A phenylalanine on a surface helix is the landmark of this site, which lies on a thioesterase domain-containing protein from Streptosporangiales.

Target sequence: MTDQHMADQHMADQETPERQTPDRHMTDAPAVGDPAAGRPEIKRVRQPEMPSGTVRIVDLPESDREFVRSALRRDTPLHDLLGLEIVEMGDDYAVLSMPVRPEAFNSTGNLHGGAIATLIDVAAGTAAARGSGFEPGRQSLVTADLHVRYLGRPHGDTVFARADLLKAGRQLIVVECRVTDVEERVIASADFSMMIVPLRKPLRPVASAKDTDPDL

Starting binder, a 69-residue minibinder: SDDEDEREVRKLRKELKRAKKNGDGVIFVVLFLLDFKAKVRGKKDSKRKRRVLRELSQIMNEIRAYIER

This is the structural model for those sequences.
């Protein structure tokens, strides 16, 4: 723990991230030098065929929200175990939620640090997949590092991770994340890096180990 | 143009086939589909718009069947 302290601060404590929203170049900002009002676009290599814009899943019809939930659970049982849901996704950020419930608890009945880290990892991976130039089916996004600061105990029954894309280079993606409760109190902060690498084979074949007709 | 919408539908079908084969990434196909669907719904009503929305509904049904297996 002590040996990691200086390295983590050296890598992770760059600055408090700004909220990034999809926008064109710097706009007419009324504030003096305020990036939030005329926030510069994140420079990134972007997949040419990726759609753009914000998808607020909470604003979708219930059938579409259930559709997203079902797809998220199908791909990764760990997400289902923790009850992770995508709340909102924009061009350069994602918001996910996790219920505060026993499946996410440590032995003292508090949120497990690993559950919070999983929430952060999924939120950051969602933002990176949306905002990077990686080509699904030809490349993989892999986590390179994750540094989490655990800052407080949540109030209420849900926590939210907002992951903001800071850089989407050709190979390196950098994300910052904050975890808040229903009262918007910050319970964790994180710095996160991913790499775009050649497509990785799974550790075991998915489902039936068949890659022909999905209907069999 | 409206031909670009039809191209996007073809890309979604291709990405779905790829995700099923890899056993990975169906969630991203869903997210792109819903984002694209919302953009198409915001356009002026037309026969092309309605056809594209029907195509997207068919893709959604294919994904739903895949998830429920």
């Amino acid at each position: 723990m002590t040996d990691q302290h200086m390295a983590d601060q050296h890598m992770a404590d760059q600055e408090t991230p700004e909220r990034q929203t999809p926008d064109r170049h710097m706009t007419d900002a009324p504030a003096v030098g305020d990036p939030a009002a005329g926030r510069p676009e994140i420079k990134r290599v972007r997949q040419p065929e990726m759609p753009s814009g914000t998808v607020r899943i909470v604003d979708l019809p219930e059938s579409d929200r259930e559709f997203v939930r079902s797809a998220l659970r199908r791909d990764t049982p760990l997400h289902d175990l923790l009850g992770l849901e995508i709340v909102e996704m924009g061009d350069d950020y994602a918001v996910l939620s996790m219920p505060v419930r026993p499946e996410a608890f440590n032995s003292t009945g508090n949120l497990h640090g690993g559950a919070i880290a999983t929430l952060i990892d999924v939120a950051a991976g969602t933002a990176a997949a949306r905002g990077s130039g990686f080509e699904p089916g030809r490349q993989s996004l892999v986590t390179a590092d994750l540094h989490v600061r655990y800052l407080g105990r949540p109030h209420g029954d849900t926590v939210f991770a907002r992951a903001d894309l800071l850089k989407a280079g050709r190979q390196l993606i950098v994300v910052e994340c904050r975890v808040t409760d229903v009262e918007e109190r910050v319970i964790a902060s994180a710095d996160f890096s991913m790499m775009i690498v050649p497509l990785r084979k799974p550790l075991r074949p998915v489902a039936s180990a068949k890659d022909t007709d999905p209907d069999l | 143009s409206d031909d670009e919408d039809e191209r996007e539908v073809r890309k979604l079908r291709k990405e779905l086939k790829r995700a099923k084969k890899n056993g990975d990434g169906v969630i991203f196909v869903v997210l792109f589909l819903l984002d694209f669907k919302a953009k198409v719904r915001g356009k002026k009503d037309s026969k092309r718009k309605r056809r594209v929305l029907r195509e997207l509904s068919q893709i959604m049904n294919e994904i739903r069947a895949y998830i429920e297996r």

Structures and binding effects alike are computed from modelled interfaces, not measured. The binder's second and third helices meet at that landmark, target F67. Each variant mutates the best binder so far, the incumbent, and is compared with it.

What follows from A19V in helix 1 and K39Q in helix 2?

Result: A predicted gain, making this the incumbent. The binder shifts, and position 39 gives up its packing and backbone hydrogen bond with target S52. Position 19 has no steady contact before or after, so the contacts leave the gain unexplained.

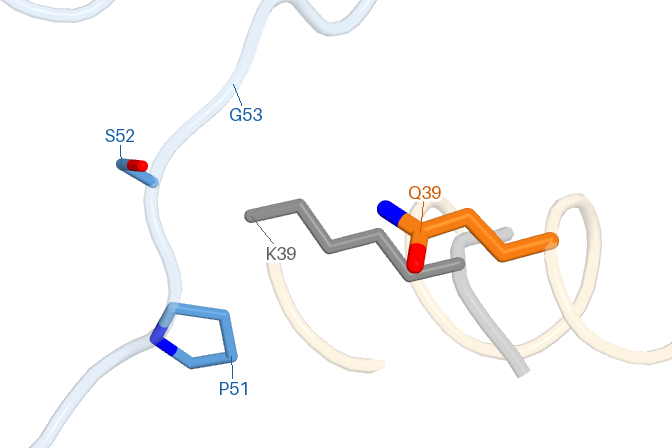
K39Q beside target P51, S52 and G53, with the old side chain gray, the new one orange and target residues blue. These views use one predicted model apiece and draw its polar contacts as dashes; a bond that most other predictions lack is treated as absent in the text.

How does V29M, in helix 2, fare?

Result: Predicted binding is unchanged, and the incumbent stays. Neither side chain holds a target contact, although the binder moves and its I67 reaches target F67.

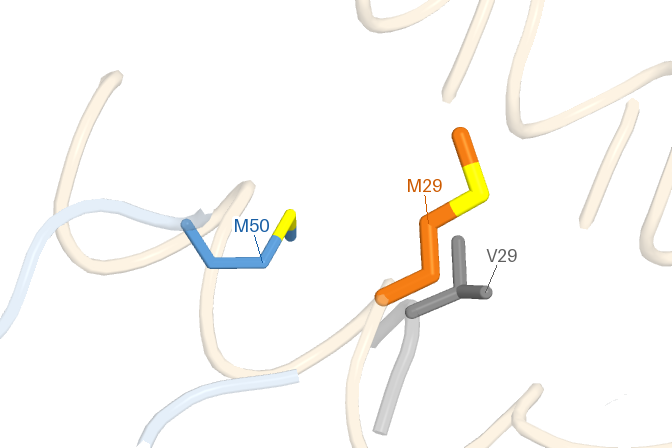
V29M with target M50.

What about N22K in helix 1, with E62N and I67T in helix 3?

Result: Predicted binding is reduced, so the mutations are dropped. In a shifted pose, the smaller, polar T67 keeps target S70 and R74 but loses A71, a plausible cost. Position 22 only grazes the target, and 62 has no steady contact.

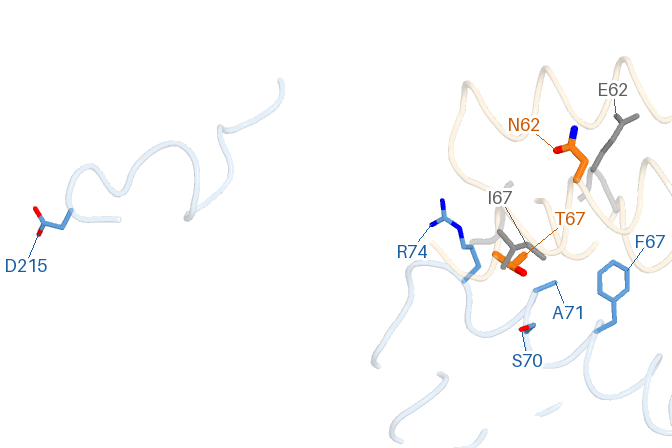
I67T and E62N with target F67, S70, A71 and R74.

What does D35Q do in helix 2?

Result: It is predicted to boost binding and is kept. Aspartate rested on target V55. Glutamine adds packing against target M89 and R130, and hydrogen bonds to R130 and the G53 backbone. Its longer reach and an amide that both donates and accepts hydrogen bonds probably account for the gain.

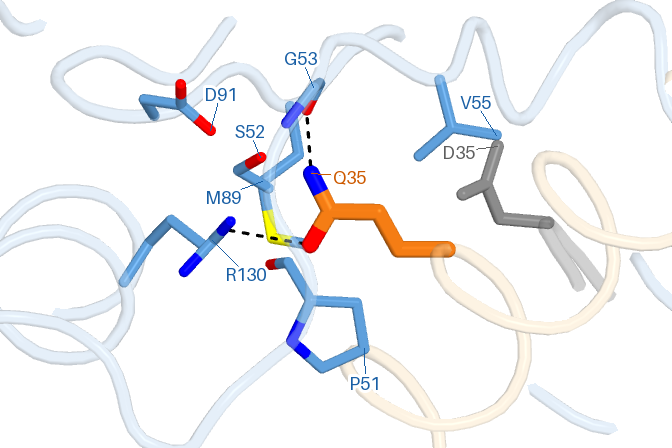
D35Q among target G53, V55, M89 and R130.

How does reversing a helix 1 charge, R18D, turn out?

Result: The variant is more likely to bind, by the model, and becomes the incumbent. Arginine formed a salt bridge with target E135 but sat near the positive R138. Aspartate still lies against target G137 and R138, so relief from repulsion seems to outweigh the lost bridge.

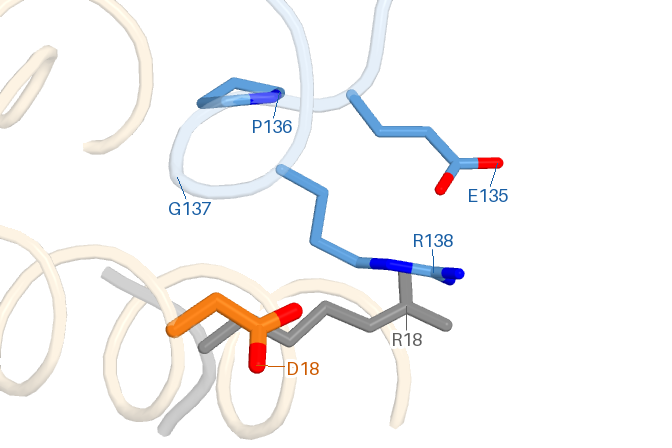
R18D beside target E135, G137 and R138.

What comes of D18E and V19I in helix 1, plus G25E in the following loop?

Result: The set is predicted to be tolerated, but is not adopted. Position 18 keeps target G137 and loses R138, while isoleucine covers target P136 as valine did. E25 presses against the like-charged target D75 with no evident net cost.

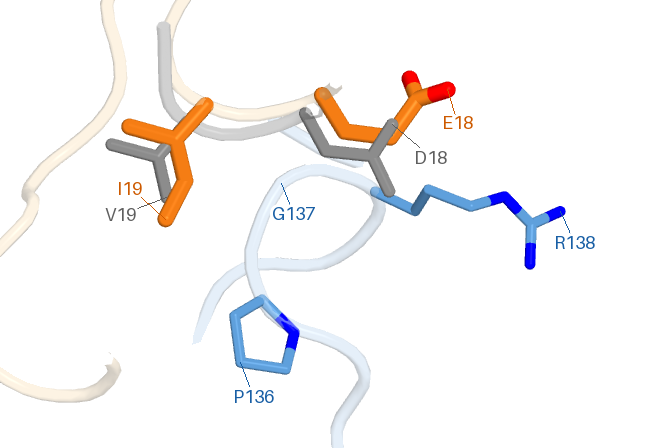
D18E and V19I near target P136, G137 and R138.

And D18T and V19E in helix 1, with I67N in helix 3?

Result: A large predicted loss, and the incumbent stands. The binder shifts. N67 touches target R74 but abandons S70 and A71, T18 scarcely reaches target G137, and E19 puts a charge against the nonpolar target P136. Any of these could contribute.

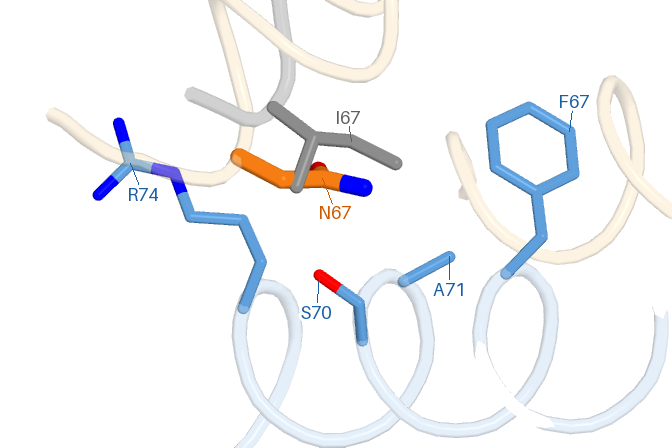
I67N with target F67, S70, A71 and R74.

What is the effect of K14P and D18E in helix 1, with Q35N in helix 2?

Result: They are predicted to be damaging and are discarded. In the altered pose, the shorter N35 keeps a hydrogen bond to target R130 but loses those to G53 and D91. E18 hardly touches the target, and proline may distort helix 1, so the cause is not isolated.

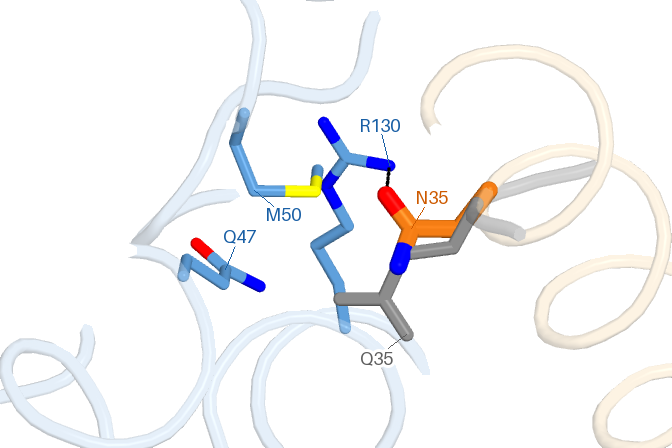
Q35N with target Q47, M50 and R130, the old binder laid onto the new pose.

Does D24E, in the loop before helix 2, matter?

Result: Predicted binding holds level, and D24 stays. Aspartate sat near the like-charged target D75. Glutamate instead meets target L199 and hydrogen-bonds to S140 and, through its backbone, G137. New contacts evidently need not bring a gain.

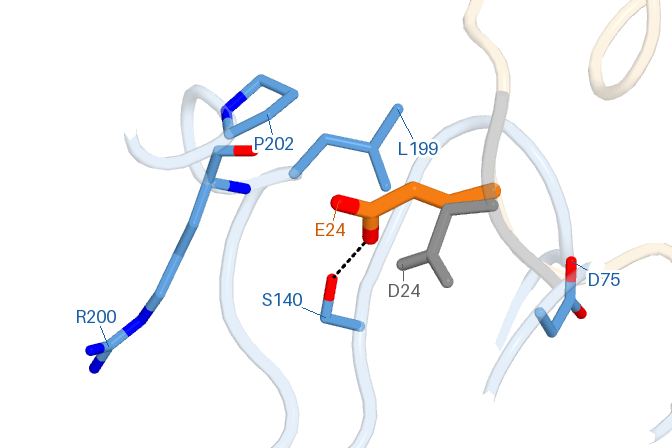
D24E with target D75, S140 and L199.

What happens with E4K and E8L in helix 1 and R64K in helix 3?

Result: Predicted binding is improved, and all are carried forward. Position 8 trades a salt bridge with target R130 for packing along target E49, M50 and P51, and binder F32 also settles on M50 and P51. K4 only brushes this loop, while position 64 stays on target F67. Covering the loop's nonpolar surface is a likely, though unisolated, explanation.

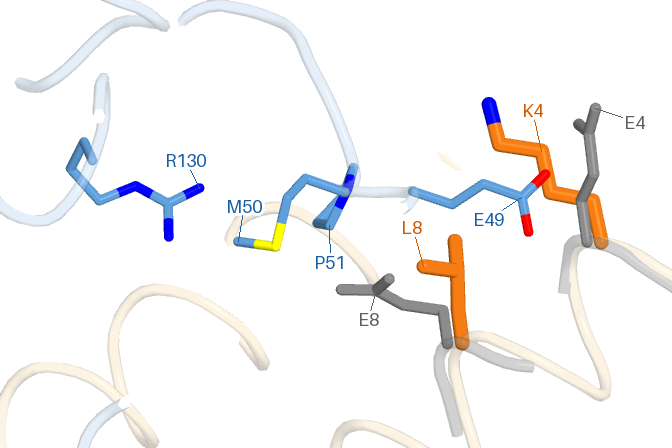
E8L and E4K with target E49, M50, P51 and R130.

How do K14R in helix 1 and I27E in helix 2 perform?

Result: There is no clear predicted change, and neither is kept. Position 14 remains a positive charge near target R138. Position 27 retains target A71 but loses L72 and I86, a surprisingly cheap sacrifice. A new salt bridge from binder D18 to target R138 may compensate.

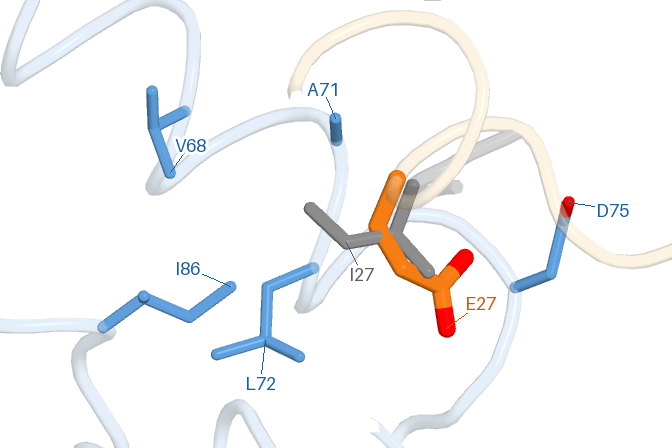
I27E with target A71, L72 and I86.

What if K14R is paired with D24E?

Result: The pair is predicted to be neutral, leaving the incumbent in place. R14 has no steady contact, and E24 only skims target D75, G137 and S140, suggesting that its earlier hydrogen bonds are not dependable.

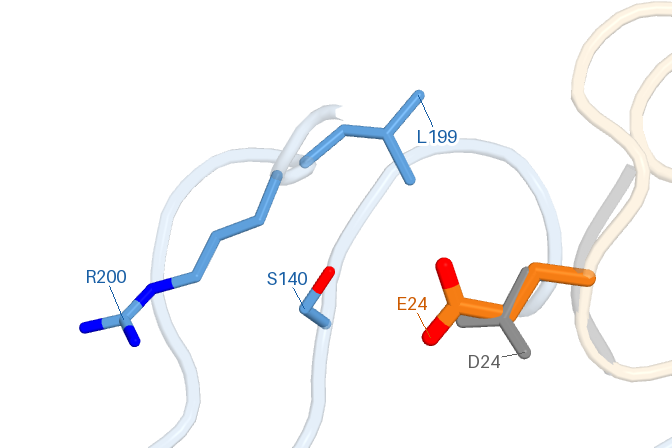
D24E near target S140, L199 and R200.

What about K14R with I63L in helix 3 and R69Q at the C terminus?

Result: Predicted binding stays about the same, as does the incumbent. Leucine sits on target F67 just as isoleucine did, preserving the nonpolar contact. R14 lies against target R138, and position 69 exchanges target L216 for a faint touch on R74.

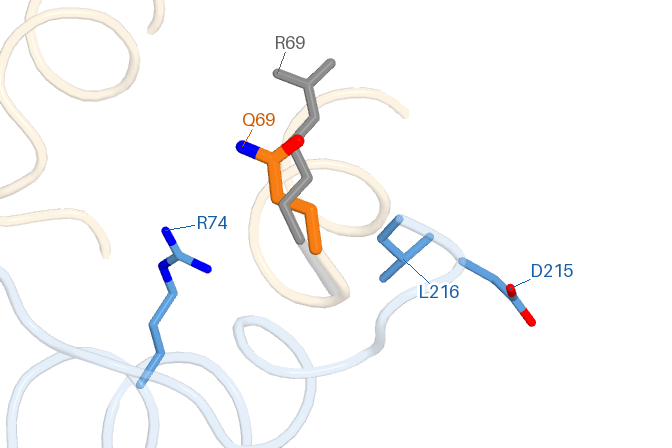
R69Q with target R74, D215 and L216.

Where do L8F and K14Y in helix 1, with F28R in helix 2, lead?

Result: They are predicted to diminish binding sharply and are set aside. F8 keeps leucine's partners, and Y14 has no steady contact. R28 hydrogen-bonds to target Q47 and retains F134 and P136, but leaves A129. Binder E15 and V19 also lose target P136. A charge may fit poorly in this nonpolar patch.

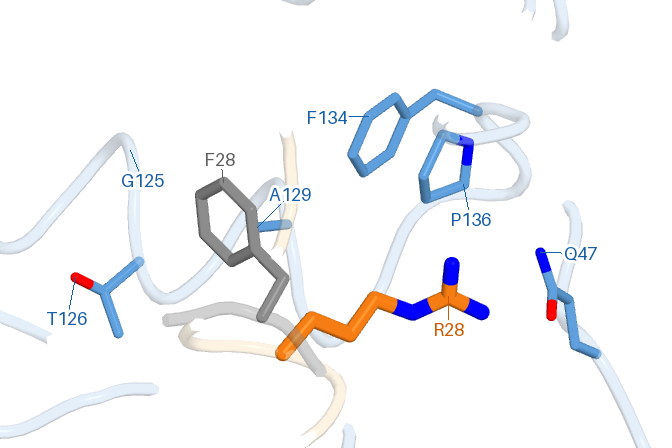
F28R among target Q47, A129, F134 and P136.

What follows from F28L and L31M in helix 2, with Y66R in helix 3?

Result: The variant is far less likely to bind, by the model, and is dropped. L28 keeps the ring's partners and adds target R130. M31 holds target M89 but swaps I86 and R130 for V55, I57 and V68. R66 loses tyrosine's packing and hydrogen bond with target R74, perhaps because both arginines are positive. The loss cannot be assigned to one mutation.

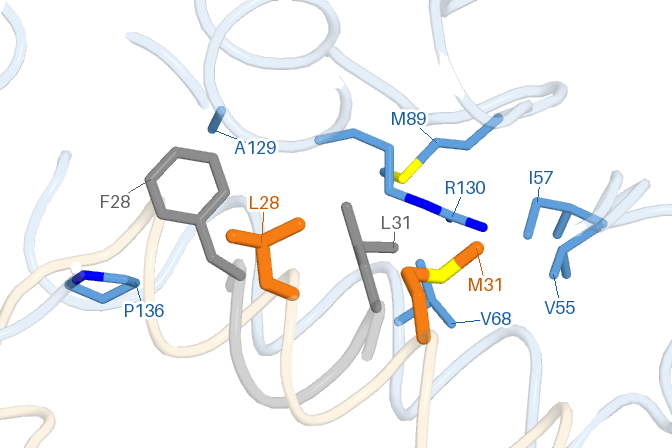
F28L and L31M with target V55, V68, M89, A129 and P136.

How does K17R, in helix 1, compare?

Result: It is predicted to be tolerated, without replacing the incumbent. Neither residue steadily touches the target. Binder D18 again forms a salt bridge with target R138, to no clear benefit.

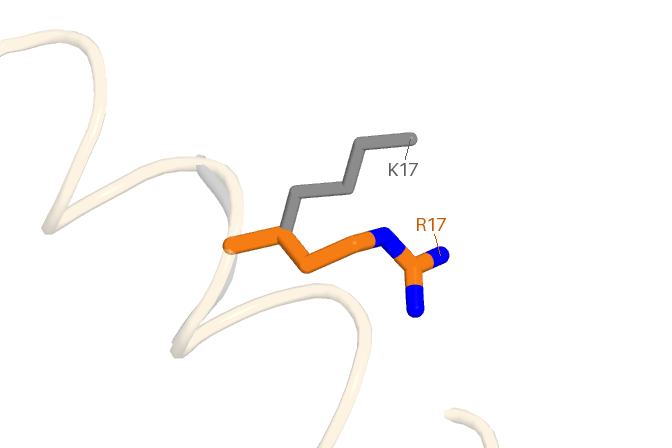
K17R, with no target residue close enough to be drawn.

What do F28Y and A38Q in helix 2 do alongside M60K in helix 3?

Result: Together they are predicted to be advantageous and form the new incumbent. Tyrosine preserves the ring's contacts with target A129, F134 and P136. Q38 hydrogen-bonds to the target T54 backbone, where alanine only grazed V55. K60 still lies on target F67 and adds a salt bridge to target D64. These added polar links plausibly help, though none is tested alone.

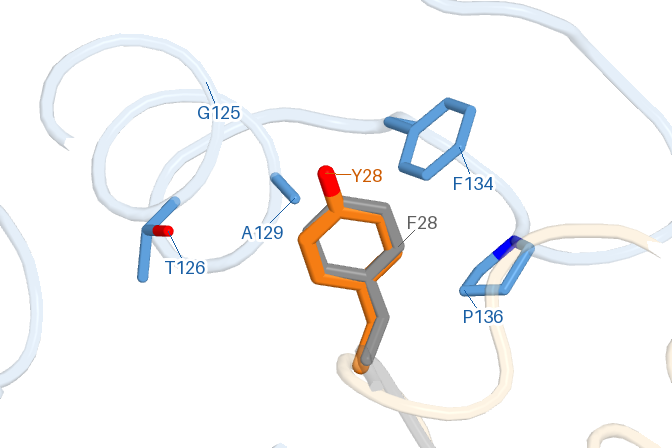
F28Y with target A129, F134 and P136.

What comes of D3A and K14R in helix 1, with F36L in helix 2?

Result: Predicted binding is essentially unchanged, so the incumbent remains. Position 3 has no steady contact, position 14 stays near target R138, and leucine takes over phenylalanine's packing on target P51.

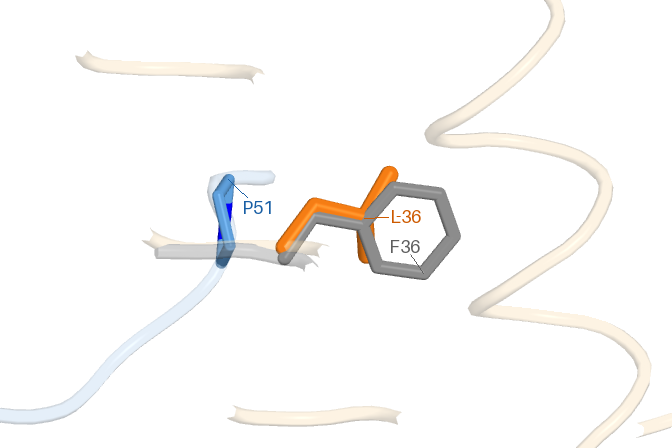
F36L beside target P51.

The best design overall is the variant that introduced F28Y, A38Q and M60K. Its modelled interface is confident, and its predicted binding is far better than the start's.

Final sequence: SDDKDERLVRKLRKELKDVKKNGDGVIYVVLFLLQFKQQVRGKKDSKRKRRVLRELSQIKNEIKAYIER

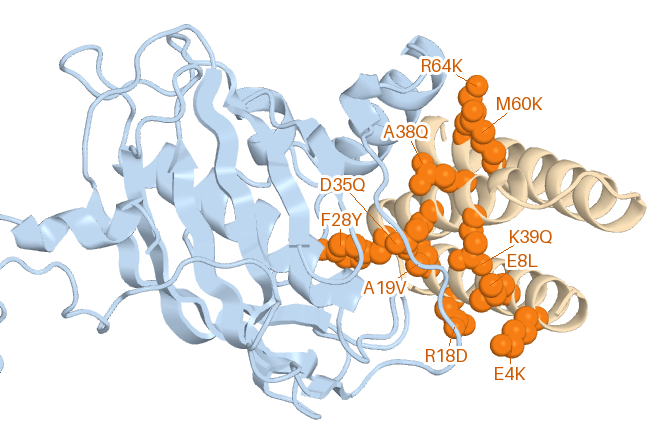
The final complex, with the target pale blue, the binder pale orange and side chains that differ from the start as orange spheres.

The predictions favor nonpolar cover for the target's F67 and A71 helix, supplied by binder V30, L33, I63 and I67, with Y66 against target R74. They also favor an aromatic ring at binder 28 on target A129, F134 and P136, L31 against target I86 and M89, and hydrophobic residues at 8 and 32 along target M50 and P51.

Among polar contacts, the clearest preferences are glutamine at binder 35, reaching target G53, D91 and R130, and aspartate over arginine at binder 18, beside target R138. Glutamine at 38 and lysine at 60 have support only as part of a group. Changes to avoid, each seen only in combinations with predicted losses, include small polar residues at 67, a shorter amide at 35, a nonaromatic residue at 28, arginine at 66 and proline within helix 1.